# Redesigning an antibody against a thioesterase-like protein

An arginine on a loop offers a binder both a positive charge and a long side chain to lie against. It belongs to our target, a fluoroacetyl-CoA-specific thioesterase-like domain-containing protein from Bacteroidota.

Target: MIVTAHNTAIAMGSGDLSVFATPAMIALMEKAAMELAAQYCEPGQTTVGTRVNVDHKRATAVGIEVEARAELVSQEGRKLTFRVVATDERGEIGSGEHDRFIVDREKFMSKL

Starting antibody Fv: VH: QVQLKESGPGLVAPSQSLSITCTVSGFSLEDWYVNWIRQPPGKGLEWLGMIDFFGKTTYNSALKSRLSITKDNSKSQVFLKMNSLQTDDTARYYCARLDNVVPKVSYLGYWGQGTLVTVSA VL: DIQMTQTTSSLSASLGDRVTISCRASHDIKNFLNWYQQKPDGTLKLLIYYASSLQSGVPSRFSGSGSGTDYSLTISNLEQEDVATYFCQQTEDKLFTFGGGTKLEIK

The predicted pose of the binder on its target:
């Protein structure tokens, strides 16, 4: 994706600088993990995010392309653990771990 | 501590139904798959089927018409039922928990001791 | 269905020997292969997962190798406690097929 005025810290309310927002980086990382997890779900299953533990190590300006990748590291029961990394044209800008749980779509929504 | 223990009838007559209970402790049946495996005396292991987190089952295709796996999460029990028993269904029956490193990399990490079922007139 | 073949049904060796047990799949199983040990009392445990990864608590004298359709379990420096039957199992499909087993005896 390209960093726009809409996903900066000032636009999202997470800071006062016009740089790629940490919450926007986290959303991009979670999207990568969610899409990877979906490949392993049976019909009627999905995953929900339960934990994010990442560092945002370097700022990225508006107009620069950013990308996130996820790697599935481990599973314990329904819990999936991912390594997530975000990069821009100069290399890594953030990385860490993300947890998702396999849930039944209908059962999960029925308990809200 | 993860444990599984099978409890079955011991001796069953031909044409009757087999019912075996796997009682588990140290983990939730809501979070782990359980498998059934059998071994006829002096022979190898035969996978029978499994039940997933949400109660969905997969069965050995050759035995599917005779098998039913169910569970009761609140009692920590998994049930194997097999209909139309014949003498060649004599075997030691095991339950085992399916563990995963990642979704595609799985193995039977914890096994019960097995229970012998003899099908004889 | 994927067929798993262990052509050697029994094997006899001396203490301290190195033994190799073979397993062949009818189709490429992409290293989705496990090795189990069954002791004479019938108890089972996992030794190796994903063709070559050693399970925690298993002695390092056990190792797994292979790829595609051909896989092996190797036991170095054979000990009396290694008397058991060894089974491979494929997990590439949803029908977890076992090999026929290889019984290991000490001379």
């Amino acid at each position: 994706m390209i960093v726009t005025a809409h996903n900066t810290a000032i636009a999202m309310g997470s800071g006062d600088l016009s740089v790629f927002a940490t919450p926007a980086m986290i959303a991009l990382m979670e999207k990568a993990a969610m899409e990877l997890a979906a490949q392993y779900c049976e019909p009627g299953q999905t995953t929900v995010g339960t934990r994010v533990n990442v560092d945002h190590k370097r700022a990225t300006a508006v107009g620069i392309e950013v990308e996130a990748r996820a790697e599935l590291v481990s599973q314990e029961g329904r819990k999936l653990t991912f390594r997530v990394v975000a990069t821009d044209e100069r290399g890594e800008i953030g990385s860490g771990e993300h947890d998702r749980f396999i849930v039944d779509r209908e059962k999960f929504m029925s308990k809200l | 501590q993860v444990q599984l223990k099978e409890s079955g009838p011991g001796l069953v007559a031909p044409s009757q139904s087999l019912s075996i209970t796997c009682t588990v402790s140290g983990f939730s049946l809501e979070d782990w798959y359980v498998n059934w495996i059998r071994q006829p005396p002096g022979k190898g292991l035969e996978w029978l089927g499994m039940i997933d987190f949400f109660g969905k089952t997969t069965y050995n295709s050759a035995l599917k018409s005779r098998l039913s796996i169910t569970k009761d999460n609140s009692k920590s029990q998994v049930f194997l039922k097999m209909n139309s028993l014949q003498t060649d269904d004599t075997a030691r029956y095991y339950c085992a928990r399916l563990d995963n490193v990642v979704p595609k990399v799985s193995y039977l990490g914890y096994w019960g001791q097995g229970t012998l079922v003899t099908v004889s007139a | 269905d994927i067929q798993m073949t262990q052509t050697t049904s029994s094997l006899s060796a001396s203490l301290g020997d190195r033994v190799t047990i073979s397993c062949r799949a009818s189709h490429d199983i992409k290293n989705f292969l496990n090795w189990y040990q069954q002791k004479p009392d019938g108890t089972l445990k996992l030794l190796i997962y994903y063709a070559s990864s050693l399970q925690s608590g298993v002695p390092s004298r056990f190792s797994g190798s292979g790829s595609g359709t051909d896989y092996s379990l190797t036991i170095s420096n054979l000990e009396q406690e290694d008397v058991a039957t060894y089974f491979c199992q494929q997990t590439e499909d949803k029908l977890f097929t076992f090999g026929g087993g290889t019984k290991l005896e000490i001379k």

Nothing here is measured in a lab: structures and outcomes are both computed. Numbering is sequential along each chain, and antibody residues are marked heavy or light.

At the start, that arginine, target R78, meets CDR-H1 and CDR-H2. CDR-H3 lies across target Y40, L72 and Q75, while light K94 pairs with target E42.

## Heavy F54Y and N100S

What do an added hydroxyl in CDR-H2 and a smaller residue in CDR-H3 do? The modelled interaction gets much weaker. Heavy F54 normally nestles among target Q45, R78, I102, V103 and D104, and heavy N100 touches target Q75. No reliable pose emerges to show which change matters.

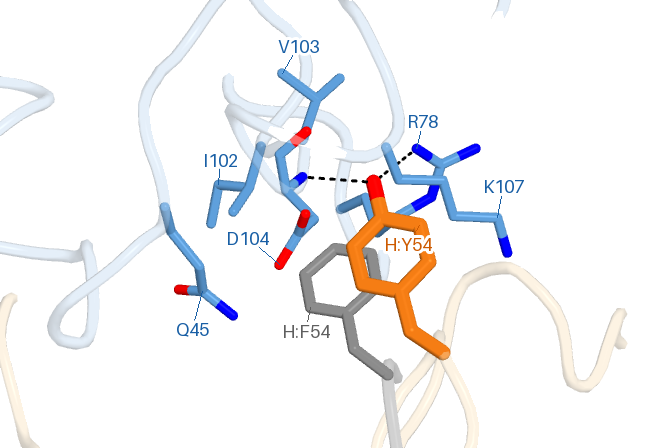
Heavy F54Y, old side chain gray and new orange, with target residues including R78 and I102 in blue. Here and below, any dashes link polar atoms that lie close in one sampled model; a bond that most other predictions lack is treated as absent in the text.

## Heavy F54E, V102L and K104V

Can glutamate replace that ring while CDR-H3 becomes greasier? This is expected to hurt badly. The pose is uncertain, but a charge may be costly beside hydrophobic target I102. The CDR-H3 changes also alter residues touching target L72 and Y40.

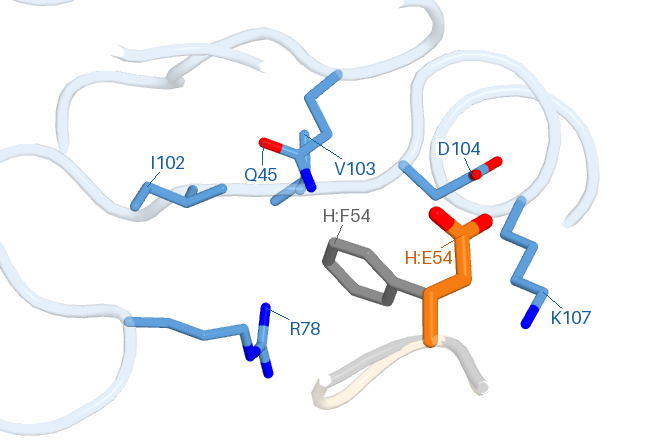
Heavy F54E, overlaid on the earlier pose, near target I102 and D104.

## Heavy F54Y and P103F

What if the tyrosine comes with a phenylalanine in CDR-H3? The modelled interaction weakens sharply, with no dependable pose. The original heavy P103 fits against target Y40, L72, Q75 and L80, where a larger ring may lack room.

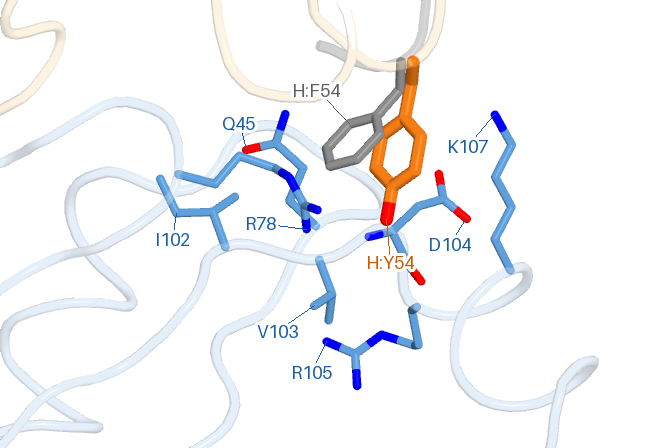
Heavy F54Y, overlaid on the earlier pose, near target I102 and V103.

## Heavy D31S, D52W and F53L

How does the design fare with two aspartates and a phenylalanine replaced? The changes are expected to hurt greatly, and its placement is unclear. Serine cannot keep heavy D31's salt bridge to target R78, and leucine may cover target G77 less well. Heavy D52 only grazes target Q45 beforehand.

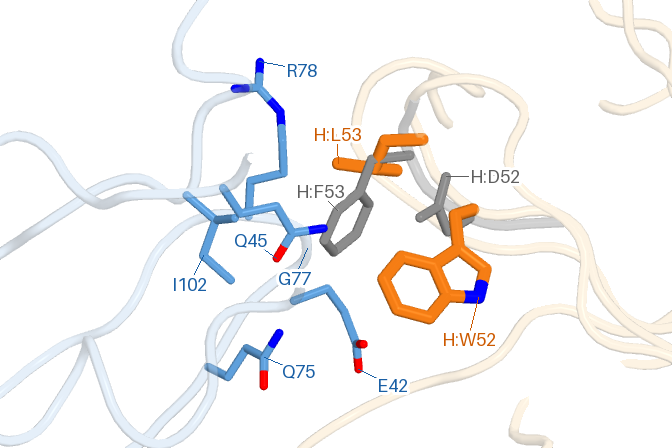
Heavy F53L and D52W, overlaid on the earlier pose, near target Q45, G77 and R78.

## Heavy F53Y, N100Q and V101G

What about a hydroxyl on that phenylalanine, plus a longer amide and a glycine in CDR-H3? The modelled interaction gets stronger. Heavy Y53 keeps the ring's packing and adds hydrogen bonds to target Q75 and the G77 backbone. Heavy Q100 also bonds to target Q75, and heavy K104 reaches target Q39.

These gains may outweigh losing heavy V101's backbone bond to target Q75 and most of heavy P103's packing. This design becomes the running best.

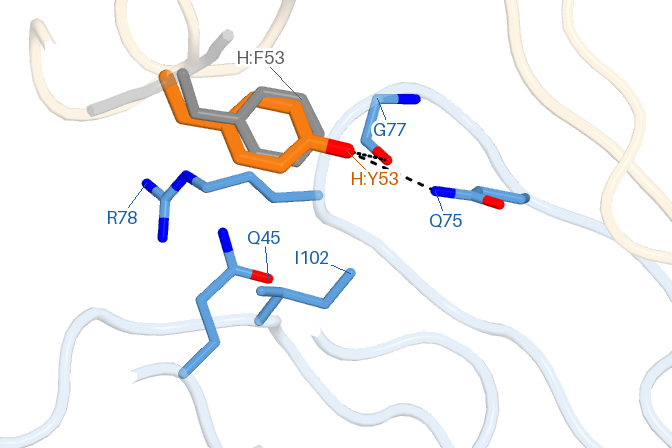
Heavy F53Y beside target Q75, G77 and R78.

## Heavy Q100H and P103L

What follows from histidine and leucine in CDR-H3? The pair is expected to help, and both carry forward. Heavy H100 still touches target Q75 but loses the hydrogen bond. Heavy L103 gains a backbone bond to target Y40, which the proline merely brushes, and this may compensate.

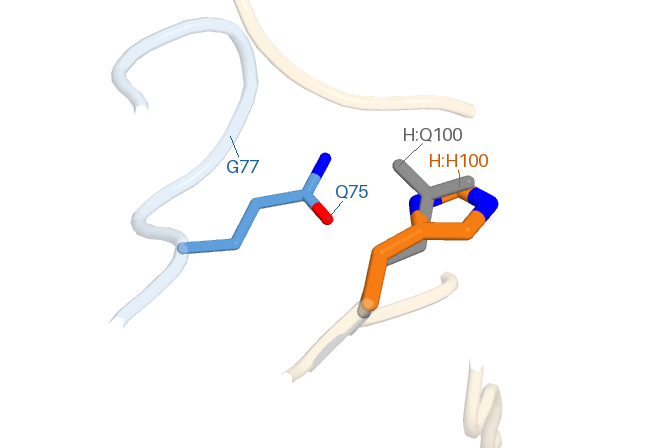
Heavy Q100H beside target Q75 and G77.

## Heavy H100Y and K104R, light K94F

Do bulkier residues suit CDR-H3 and CDR-L3? The modelled interaction becomes far weaker, with no trustworthy pose. Phenylalanine cannot replace light K94's salt bridge to target E42, though disturbed heavy-chain packing at target Q75, Q39 and Y40 could also contribute.

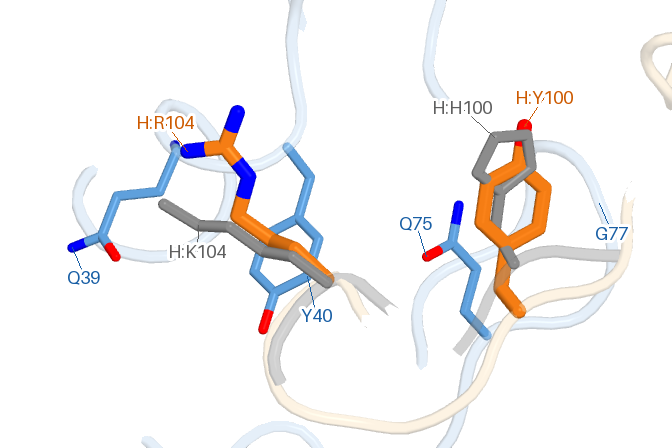
Heavy K104R and H100Y with target Q39, Y40 and Q75.

## Heavy Y33W, Y53R and F54G

Can CDR-H2 trade its rings away while one in CDR-H1 grows? This is expected to hurt severely, and the pose is unresolved. Glycine removes the side chain resting on target I102 and V103, while the new arginine may repel target R78. Heavy Y33 has little contact to lose.

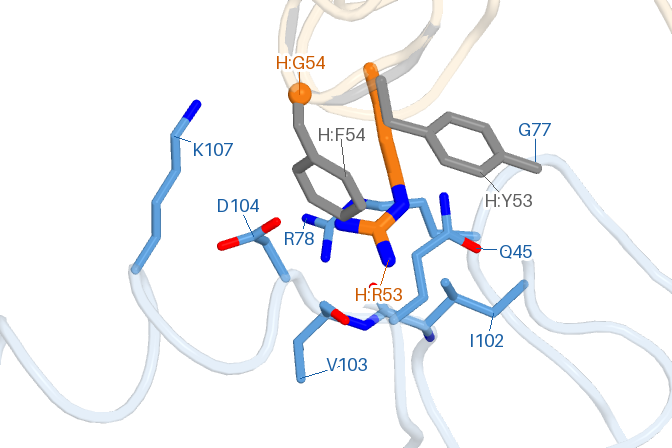
Heavy Y53R and F54G, overlaid on the earlier pose, near target R78 and I102.

## Heavy D31N and G101D

What if a negative charge moves from CDR-H1 to CDR-H3? The modelled interaction gets much weaker. Heavy N31 hydrogen-bonds to target R78, but the salt bridge is gone. Heavy Y53 loses its bond to target Q75, as does heavy L103 to target Y40. New CDR-H3 bonds to target Y40 and Q39 apparently cannot compensate.

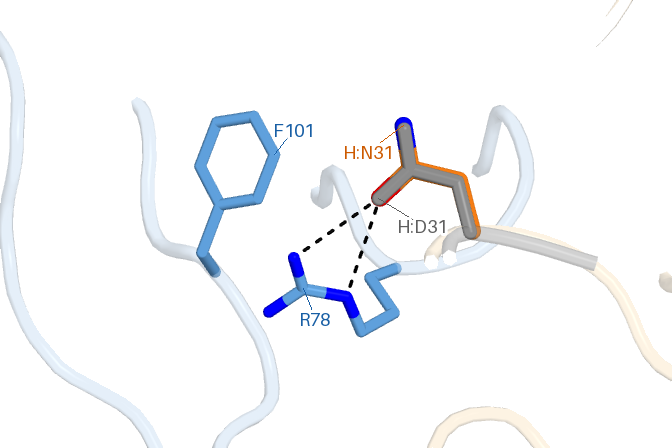
Heavy D31N beside target R78 and F101.

## Heavy Y33K, H100Q and V102P

How does glutamine fare on returning, alongside lysine and proline? The modelled interaction strengthens, giving a new running best. Heavy Q100 regains its hydrogen bond to target Q75. Heavy P102 extends valine's contact with target L72 to V73 and S74, and may stiffen the loop. Heavy K33 makes no lasting contact, and heavy Y53 slips off target I102.

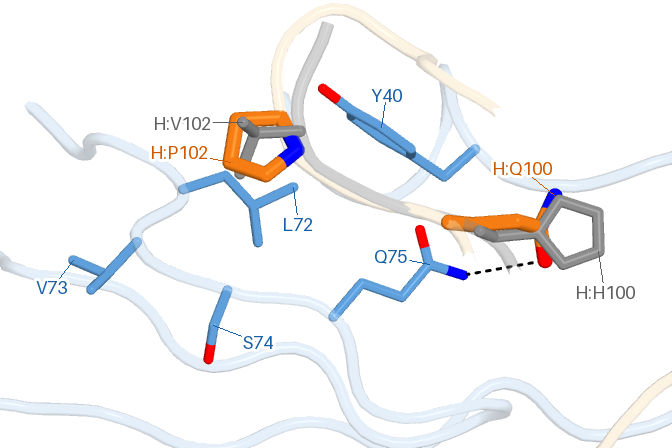
Heavy V102P and H100Q along target L72 to Q75.

## Heavy D52I, F54M and L103I

Will nonaromatic, hydrophobic side chains serve? Together they are expected to hurt considerably. Heavy M54 keeps much of the ring's packing but loses target R78 and K107, while heavy Y53 lets go of target G77. Heavy I52 hardly touches the target and heavy I103 keeps its backbone bond, suggesting the trouble lies in CDR-H2's fit.

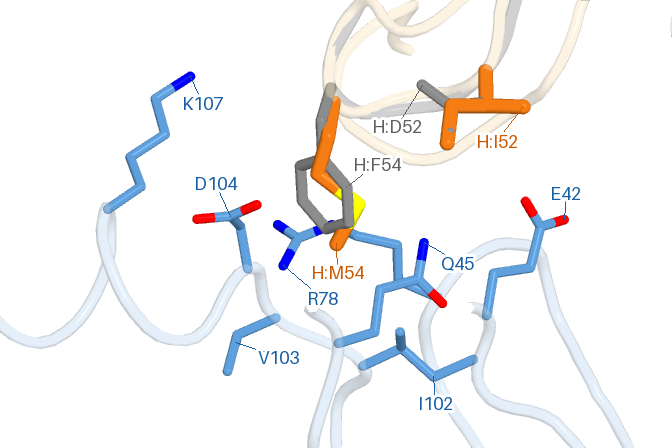
Heavy F54M and D52I near target Q45, R78 and I102.

## Heavy D31L, W32F and Y53L

What about a less polar surface facing the arginine's loop? A far weaker modelled interaction results, without a clear pose. The changes remove the charge paired with target R78 and the hydroxyl bonded to target G77, and shrink the ring against target E76. Any could contribute.

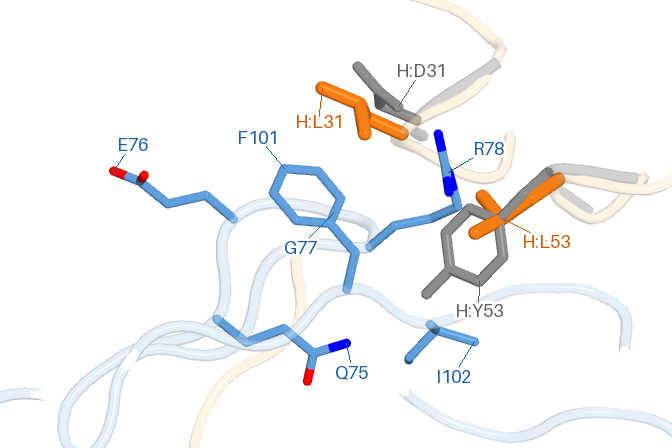
Heavy D31L and Y53L, overlaid on the earlier pose, near target G77 and R78.

## Heavy D52N, Y53H and F54Y

How does CDR-H2 respond to fairly conservative swaps? They are expected to hurt greatly, leaving the pose uncertain. Histidine may not reach the target G77 backbone as tyrosine does. Heavy F54Y again accompanies a setback, but is never tested alone.

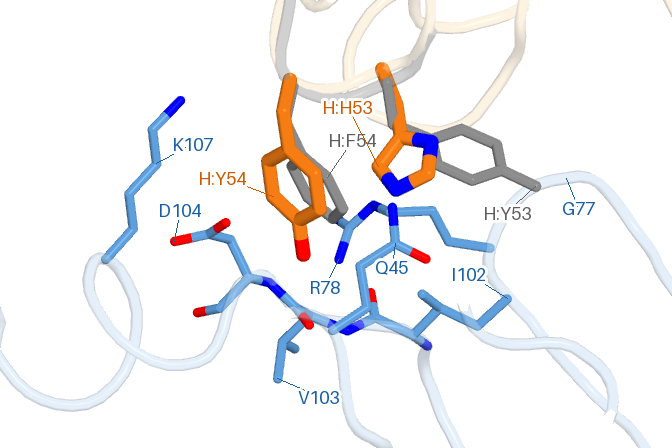
Heavy F54Y and Y53H, overlaid on the earlier pose, near target G77, R78 and I102.

## Heavy Q100S and G101V

What if one CDR-H3 side chain shrinks and its neighbour grows? The modelled interaction gets weaker. Heavy S100 touches target Q75 but seems too short to keep the hydrogen bond. Heavy V101 replaces glycine's glancing contacts with nothing steady.

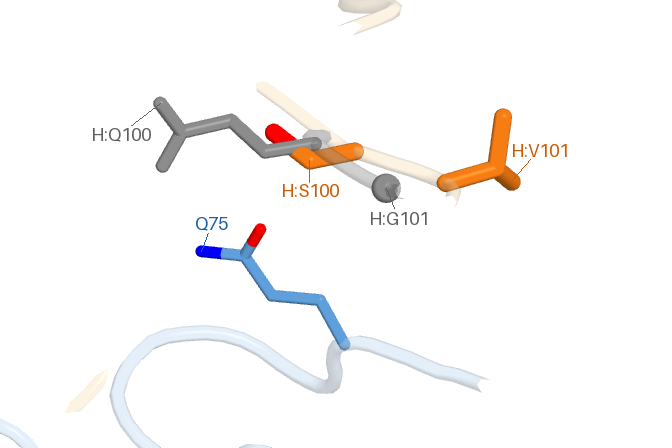
Heavy Q100S and G101V beside target Q75.

## Heavy F54Q, P102M and K104Y

What comes of an amide in CDR-H2, with methionine and tyrosine in CDR-H3? The modelled interaction gets far weaker, and the antibody cannot be placed reliably. Glutamine may be a poor substitute for the ring against target I102 and V103. The other changes could disturb heavy P102's fit along target L72 to S74 and heavy K104's against target Q39 and Y40.

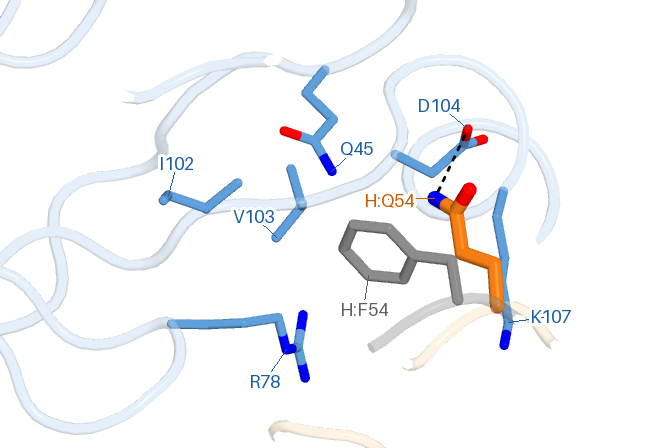
Heavy F54Q near target R78, I102 and V103.

## Heavy E30D, D31G and D52S

Can these acidic side chains be trimmed? Doing so is expected to hurt. Heavy D30 and G31 retain the backbone hydrogen bonds with target R78, and heavy S52 remains peripheral. The lost salt bridge to target R78 is the likeliest cause.

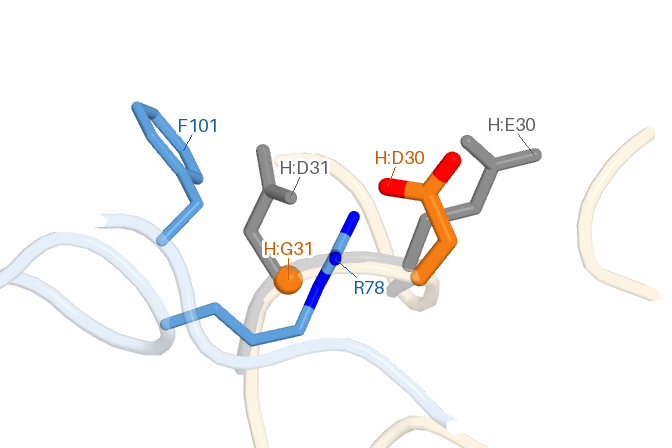
Heavy D31G and E30D beside target R78 and F101.

## What this target wants from a binder

The best design overall carries heavy Y33K, F53Y, N100Q, V101G, V102P and P103L. Its modelled interaction is far stronger than the starting antibody's, and its interface is confidently predicted.

Final antibody Fv: VH: QVQLKESGPGLVAPSQSLSITCTVSGFSLEDWKVNWIRQPPGKGLEWLGMIDYFGKTTYNSALKSRLSITKDNSKSQVFLKMNSLQTDDTARYYCARLDQGPLKVSYLGYWGQGTLVTVSA VL: DIQMTQTTSSLSASLGDRVTISCRASHDIKNFLNWYQQKPDGTLKLLIYYASSLQSGVPSRFSGSGSGTDYSLTISNLEQEDVATYFCQQTEDKLFTFGGGTKLEIK

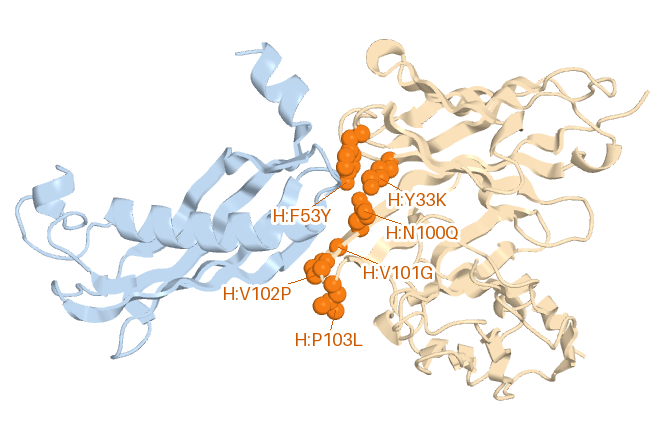
The whole final complex, target pale blue and antibody pale orange, with side chains that differ from the start as orange spheres.

Around target R78, the predictions favor a negative charge flanked by aromatic rings. Heavy D31 supplies the salt bridge, heavy W32 covers target E76 and G77, and heavy Y53 bonds to the target G77 backbone. They also favor plain phenylalanine at heavy position 54, against target R78, I102 and V103.

In CDR-H3, they favor heavy Q100's long amide at target Q75, a small heavy G101, and heavy P102 along the target strand from L72 to S74. Heavy L103 offers its backbone to target Y40, heavy K104 rests on target Q39 and Y40, and light K94 keeps a positive charge beside target E42.

The predictions argue against removing either salt bridge or replacing heavy F54, even with tyrosine. Every design that does so fares worse, though each carries other changes too, so the role of any single residue remains an inference.